# A nanobody against a bacterial pterin diphosphokinase

A tryptophan in a target loop, surrounded by nanobody side chains, was the most distinctive residue of this site. The target was bacterial 2-amino-4-hydroxy-6-hydroxymethyldihydropteridine diphosphokinase, an enzyme of folate biosynthesis. Every structure and effect described here came from computational prediction, and none was measured.

Target sequence: MIFIGLGSSVGDAQAYFDQAQKLLKISSIEVLQQSKPLRNPPQGGVAKNEFTNAVWEIAFPETKWEKINWILLPKWRREKLKALKLLKILQSCENVCARSREKRWDDRTLDLDILMFHAIRINSHHLTIPHPLIPERNFVLLPWQELVDKNFEIPKFGKISDLIQRLND

Starting nanobody: EVQLVESGGGLVQPGGSLRLSCAASDYISRFKAVGWYRQAPGKGREFVAAIYNSGIIYYADSVKGRFTISRDNSKNTVYLQMNSLRAEDTAVYYCAATYGGLGGFDYWGQGTQVTVSS

Predicted starting complex, target first:
């Protein structure tokens, strides 16, 4: 299972999410499930706009070329390579969305984050998976809980229901 | 816990230049964004500049064309080059970072004083 987090702080967040889905499809990434968008008050003390957050489950299968050329690699290595490819695709989607609008800090069009990539853990110079702020953010956990049962286990962090409860305590 | 340390502040005459540095206890390349805020006495924190790990850069209108944010992953440092400094640029400058998501910055440095005075 692969989950990504989405965020937008401008006008029609759903339009940017729809554009993200189109761009992901070009890269052979299918969106399997979408949470309802969650509107949040400005965070960090200086942001002027509400944020809209969502969580998507995606499919990003290996290509024929990857299956052939990675046949000797262990599963965890193949998954790490796919996760790094996903990171680059998400960054490209963000760049495309940013180019279609005047660059203003309070008008961030689209943020895309890898939350979880199967059961793997990555701790490299460029990527940490699972996402390190999952336990700290109800605007990630609440949309995510819509897509999974309450006993769903997030690698490293445990049950999603326990994480939500800790934020409320 | 992530720690951010600013350096390079000081006293400078109007029209002068300073370069601020931000060092982090984690790899700079892991953050979604690193940025600079400033706070003048009796005012709230004001956005100055930010750089995303994707290479996207934002500036406040008040500093655009005078300030340049940059990142050097090999030195694990984010810089703010401040040129053509004005009296209104006098503030404590804070480095800030986030691993991602919308909601602003999660980690803040202690700040470095910049004073522009004739």
């Amino acid at each position: 299972m692969i989950f990504i987090g989405l965020g937008s702080s401008v006008g029609d967040a759903q339009a940017y999410f729809d554009q993200a889905q189109k761009l992901l499809k070009i890269s052979s990434i299918e969106v399997l499930q979408q949470s309802k968008p969650l509107r949040n008050p400005p965070q960090g003390g200086v942001a002027k706009n509400e944020f809209t957050n969502a969580v998507w489950e995606i499919a990003f299968p290996e290509t024929k070329w990857e299956k052939i050329n990675w046949i000797l690699l262990p599963k965890w290595r193949r998954e790490k390579l796919k996760a790094l490819k996903l990171l680059k695709i998400l960054q490209s989607c963000e760049n495309v969305c940013a180019r279609s609008r005047e660059k203003r800090w309070d008008d961030r069009t689209l943020d895309l984050d890898i939350l979880m990539f199967h059961a793997i853990r990555i701790n490299s110079h460029h990527l940490t998976i699972p996402h390190p702020l999952i336990p700290e953010r109800n605007f990630v956990l609440l949309p995510w809980q819509e897509l999974v049962d309450k006993n769903f286990e997030i690698p490293k962090f445990g049950k999603i229901s326990d994480l939500i409860q800790r934020l409320n305590d | 816990e992530v720690q951010l340390v600013e350096s390079g502040g000081g006293l400078v005459q109007p029209g002068g230049s300073l370069r601020l540095s931000c060092a982090a206890s984690d790899y700079i390349s892991r953050f979604k964004a690193v940025g600079w805020y400033r706070q003048a006495p009796g005012k709230g924190r004001e956005f100055v500049a930010a750089i995303y790990n994707s290479g996207i850069i934002y500036y406040a209108d008040s500093v655009k064309g005078r300030f340049t944010i940059s990142r050097d992953n090999s030195k694990n440092t984010v810089y703010l080059q401040m040129n053509s400094l004005r009296a209104e640029d006098t503030a404590v400058y804070y480095c800030a970072a986030t691993y991602g998501g919308l909601g602003g910055f999660d980690y803040w440095g202690q700040g470095t004083q910049v004073t522009v005075s004739s």

Residues are numbered sequentially along each chain, without an antibody numbering scheme. All substitutions were in the nanobody, and each candidate was built from and compared with the best design so far.

## CDR3 and the target's central strands

The first candidate carried G101K in CDR3, where the glycine backbone had formed a hydrogen bond with target D113. Computed binding went down, and the starting design was kept. The complex could not be modelled with confidence, so the lysine's contacts were unknown. Despite the acidic residues nearby, the position may have lacked room for a long side chain.

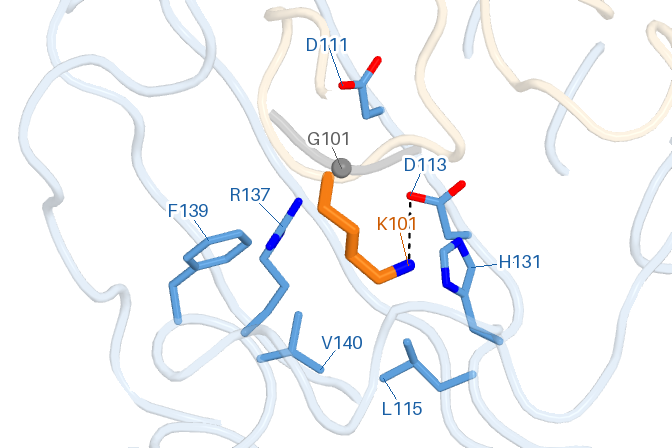
G101K is shown near target D111, D113 and R137, with the old residue in gray, the new one in orange and target residues in blue. Dashes in these pictures mark polar contacts in a single prediction; the text counts only contacts that most of the models share.

The next candidate combined L102G and F105W in CDR3. L102 had rested against target G7, S8, S9, F51, R108 and D111, and F105 against the loop tryptophan, target W105. The pair was computed to be favorable, and both substitutions were carried forward. The G102 backbone hydrogen-bonded to target R108, while the nanobody's new tryptophan only grazed target V46, W105 and R108. Removing the leucine may have let the loop settle more comfortably, although this candidate alone could not apportion the credit.

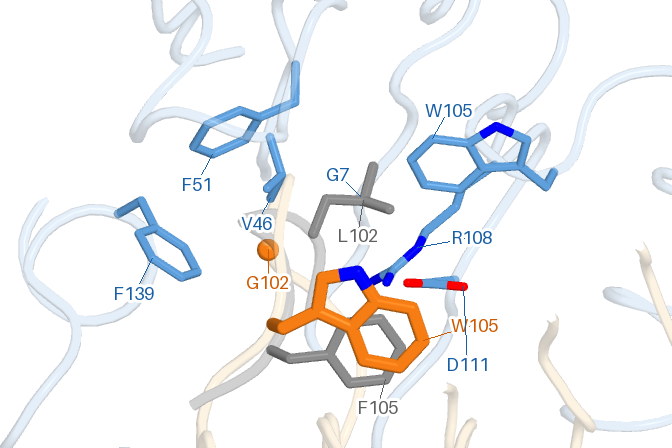
L102G and F105W are shown among target G7, V46, F51, W105, R108 and D111.

## CDR1, the histidine loop and the CDR3 flank

Y27N replaced a CDR1 tyrosine that both lay against target H125 and hydrogen-bonded to it. Computed binding fell sharply, so the tyrosine stayed. Asparagine kept both kinds of contact, but hydrogen bonds from nanobody S29 to the target H125 backbone and from nanobody R30 to target T128 disappeared. The aromatic ring may have offered the histidine a broader surface and helped position the rest of CDR1.

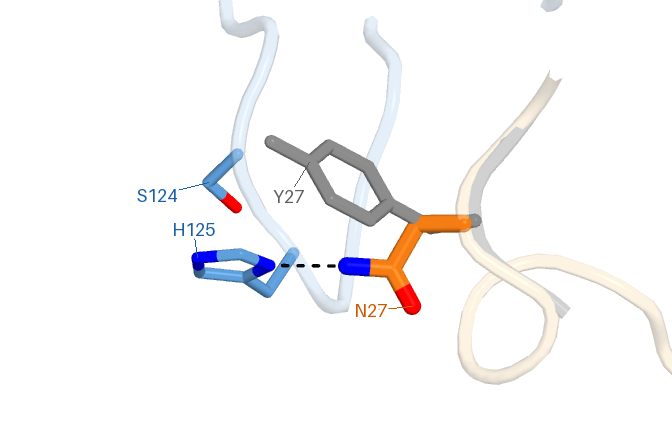
Y27N is shown beside target S124 and H125.

R30Q in CDR1 came together with G103W in CDR3. R30 had hydrogen-bonded to target N123, T128 and the S124 backbone and touched H126, whereas G103 had scarcely reached target A47 and F51. The combination was predicted to be damaging and was dropped. Q30 retained the bonds to S124 and T128, and W103 spread over a target patch that included S9, P41, Q43, A47 and F51. Nanobody G104 lost its backbone bond to target R108, and nanobody W108 left target V46. The added bulk may have displaced CDR3, but neither substitution was tested alone.

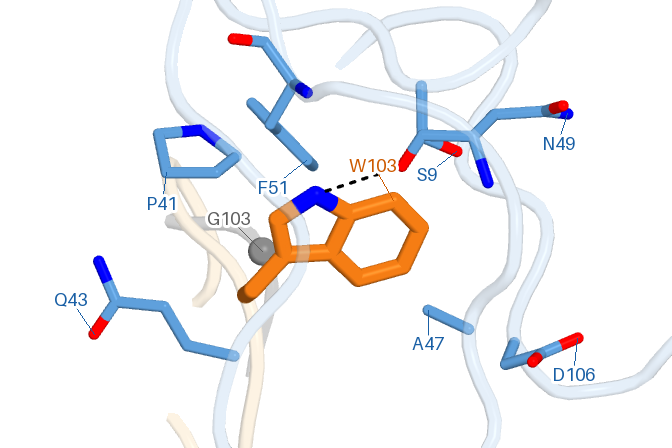
G103W is shown with target S9, P41, Q43, A47, N49 and F51.

## CDR3 along the target's loops and strands

Y99F removed the hydroxyl from a CDR3 tyrosine that sat against target P132 and L133. The change was predicted to be tolerated, with no clear gain, and Y99 was retained. Phenylalanine covered the same residues and also met target H131, suggesting that the hydroxyl contributed little.

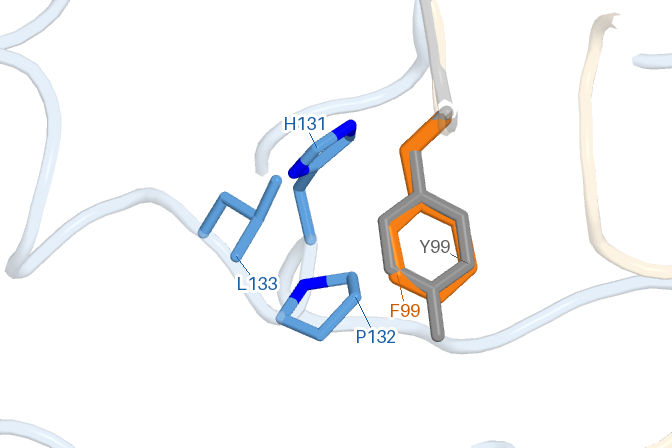
Y99F is shown against target H131, P132 and L133.

G102L restored the original leucine in place of the glycine whose backbone bonded to target R108. Computed binding went down, and G102 remained. The leucine again contacted target G7, F51, R108 and D111, and further contacts appeared elsewhere, so the contacts alone did not explain the loss. Because nanobody W105 was unchanged, this comparison isolated a predicted preference for glycine over leucine, perhaps reflecting less crowding or greater backbone freedom.

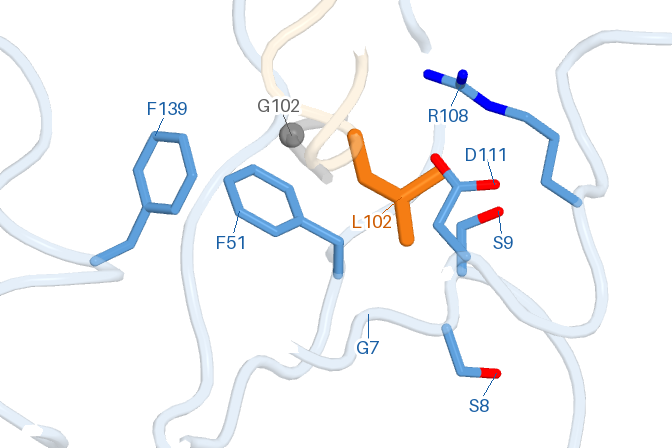
G102L is shown among target G7, S8, S9, F51, R108 and D111.

With Y99W, a larger ring replaced the tyrosine lying on target P132 and L133. Computed binding was essentially unchanged, and the substitution was not adopted. Like phenylalanine, tryptophan touched target H131, P132 and L133. This surface appeared to accept aromatic rings of different sizes.

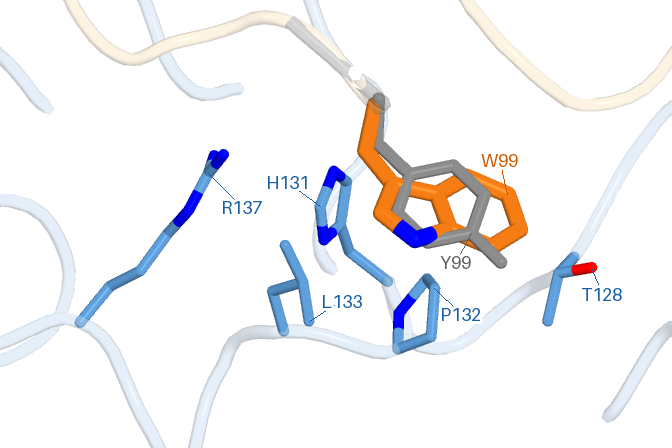
Y99W is shown near target T128, H131, P132, L133 and R137.

## CDR2 and CDR3 around the tryptophan loop and acidic strand

Y52K changed a CDR2 tyrosine that had made only glancing contact with target W105 and R108. It was predicted to be advantageous and became part of the best design so far. The lysine lay along target W105, and nanobody A33 and A50 gained contact with that ring as framework Y37 lost it. A flexible side chain may have let the tryptophan seat better. The positive charge may also have suited nearby acidic residues, although no salt bridge from K52 was evident in this model.

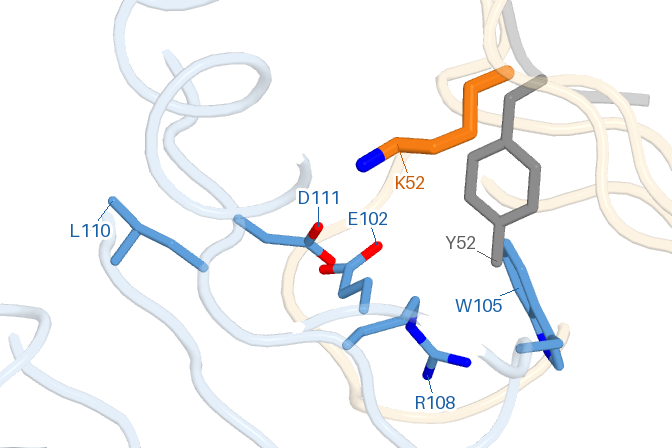
Y52K is shown with target E102, W105, R108, L110 and D111.

G101K was then paired with Y107S. By this stage the G101 backbone bonded to target N53, D111 and D113, while Y107 only brushed target L133. The pair was computed to be strongly unfavorable and was discarded. No reliable arrangement of the complex emerged. A contribution from Y107S could not be excluded, but both candidates containing K101 had lost a well-defined interface, consistent with a close backbone approach that left no space for lysine.

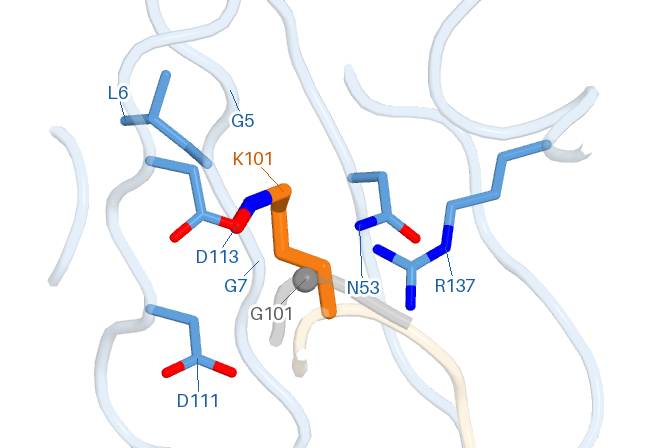
G101K is shown near target G7, N53, D111, D113 and R137.

In CDR2, I56G removed a side chain that had leaned on target N95. Computed binding held about level, and I56 was kept. Glycine made no persistent target contact, while nanobody K52 gained a salt bridge to target E102. Either the isoleucine contact mattered little or the new bridge offset its loss.

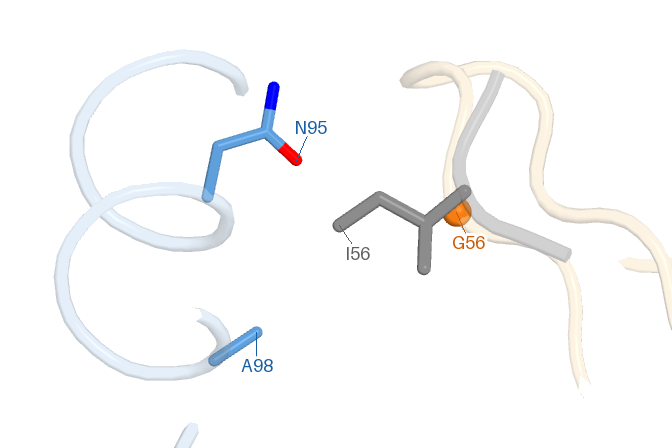
I56G is shown beside target N95 and A98.

## CDR1 and the neighboring surfaces

R30E and I56F were introduced together. R30 had hydrogen-bonded to target N123, S124 and T128 and touched H126, and I56 had contacted target N95. The pair was predicted to be tolerated without improvement, so neither was retained. E30 touched target H125 and H126, bonded to T128 and formed a backbone-to-backbone bond with H125. F56 reached target A98 and R99, and nanobody K52 again paired with target E102. A positive charge at position 30 seemed dispensable, though compensation between the substitutions remained possible.

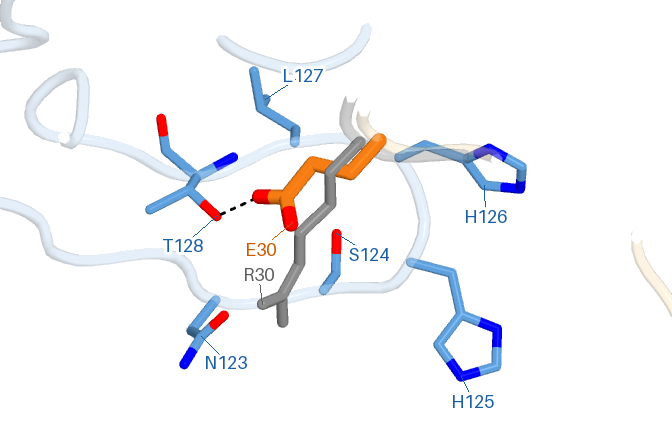
R30E is shown along the target segment from N123 to T128.

R30I alone exchanged the same arginine, with its bonds to target N123, S124 and T128, for a nonpolar residue. Computed binding hardly moved, and R30 stayed. Isoleucine nestled against target H125, H126 and L127. Nonpolar contact could apparently stand in for the arginine's hydrogen bonds.

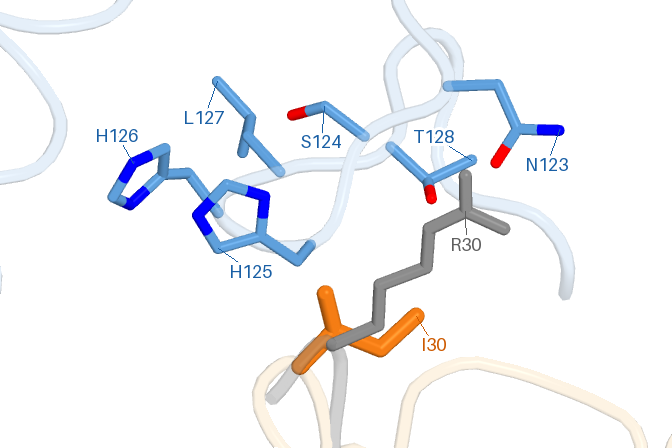
R30I is shown with target N123, S124, H125, H126, L127 and T128.

A33Y enlarged a CDR1 alanine that had touched target W105. Computed binding went up, and the substitution was carried forward. Tyrosine lay against target W105, R108 and D111 and hydrogen-bonded to D111. Nanobody K52 traded its contact with target W105 for a salt bridge to E94, and framework Y37 gained a hydrogen bond to that tryptophan. The new ring probably filled space that alanine had left open while offering a polar partner to the aspartate.

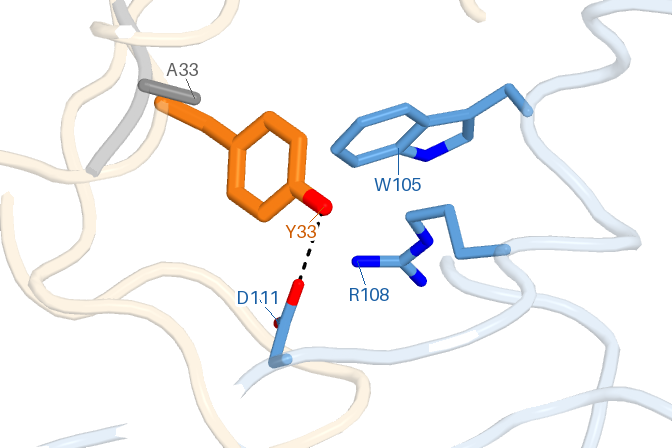
A33Y is shown with target W105, R108 and D111.

S29D and R30W altered adjacent CDR1 residues. Both had bonded to the target H125 backbone and touched H126, and R30 had also bonded to N123 and S124. This candidate was computed to be unfavorable and was set aside. D29 bonded to target H126 instead of H125, while W30 covered S124 through H126 and kept the S124 bond. Losing the bonds to the H125 backbone may have mattered, but the effects of the two substitutions could not be separated.

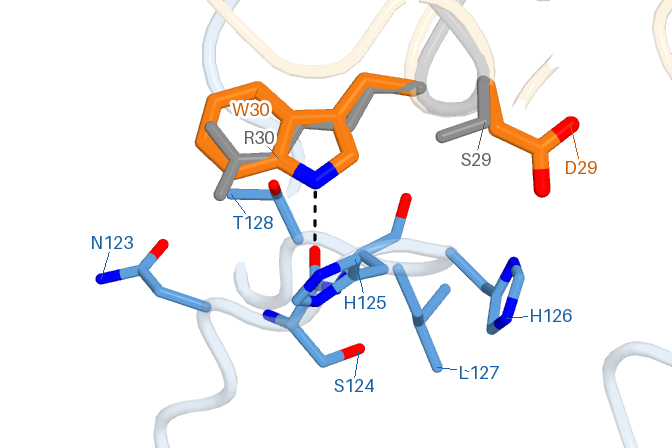
S29D and R30W are shown beside the target segment from N123 to T128.

## CDR3 at the proline and leucine patch

Y99Q was combined with G104L. Y99 had rested on target H131, P132 and L133, and G104 had lightly touched target Q43. Computed binding dropped steeply, and neither substitution was kept. Glutamine still reached the tyrosine's partners, and leucine contacted target Q43 and F139, so the contacts gave no clear explanation. Loss of the ring, loss of glycine flexibility or both could have been responsible.

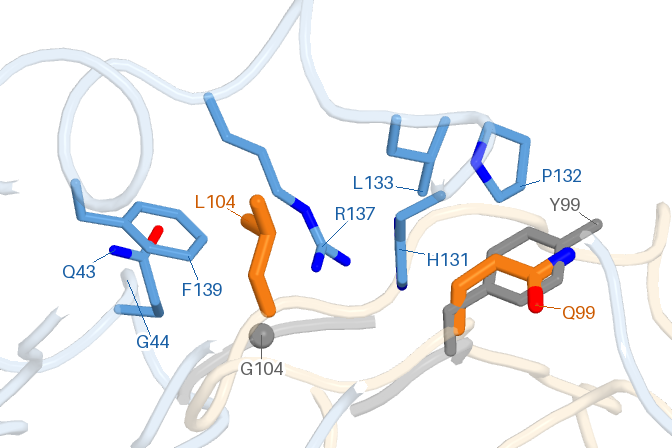
Y99Q and G104L are shown near target Q43, H131, P132, L133 and F139.

Y99I placed a branched aliphatic side chain where tyrosine had met target H131, P132 and L133. It was predicted to be severely damaging, and Y99 was retained. Isoleucine kept contact with H131 and L133 but lost P132. Elsewhere, nanobody Y33 separated from target D111, and K52 lost its bridge to target E94. Since phenylalanine and tryptophan had been tolerated in an earlier background, the position probably needed a flat aromatic face, which commonly stacks well on proline.

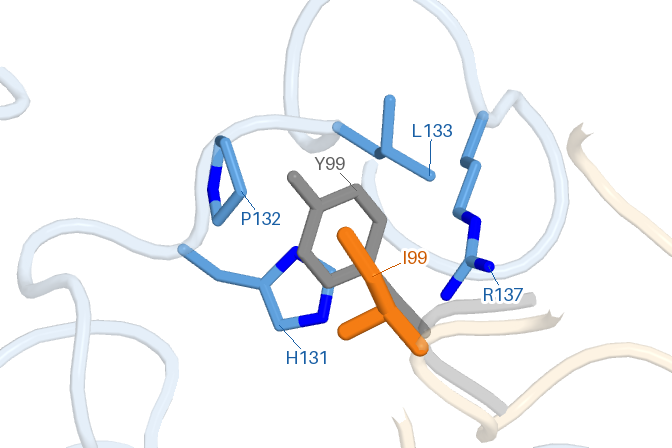
Y99I is shown with target H131, P132, L133 and R137.

## The whole interface

The best design overall carried A33Y, Y52K, L102G and F105W, and its computed binding was far above that of the starting nanobody.

Final nanobody: EVQLVESGGGLVQPGGSLRLSCAASDYISRFKYVGWYRQAPGKGREFVAAIKNSGIIYYADSVKGRFTISRDNSKNTVYLQMNSLRAEDTAVYYCAATYGGGGGWDYWGQGTQVTVSS

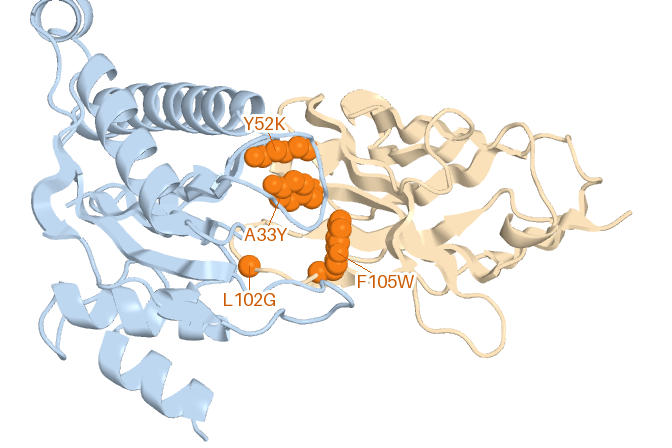
The final complex is shown with the target in pale blue, the nanobody in pale orange and the side chains that differ from the start as orange spheres.

The predictions favored aromatic side chains at several nanobody positions: tyrosine at 27 against target H125, tyrosine at 33 against target W105, R108 and D111, and a ring at 99 over target H131 to L133. Nanobody Y37, F47, A50, Y58 and W105 also surrounded the target tryptophan, although their individual contributions were not isolated.

The target's acidic residues were met by lysines. In the final model, nanobody K52 bridged to target E94 and D111, and the unvaried K32 to E94 and D113. Nanobody D106, also unvaried, paired with target R137. In CDR3, the predictions favored glycine at 101 and 102, where the backbone ran close to the target. Positions 30 and 56 were more permissive.

The predictions argued against lysine at 101, leucine at 102, asparagine at 27 and a nonaromatic residue at 99. Bulky residues at 103 or 104, and S29D with R30W, were also disfavored, though only as parts of paired substitutions. Overall, they favored a binder with well-placed rings and complementary charges around a slim, glycine-rich CDR3.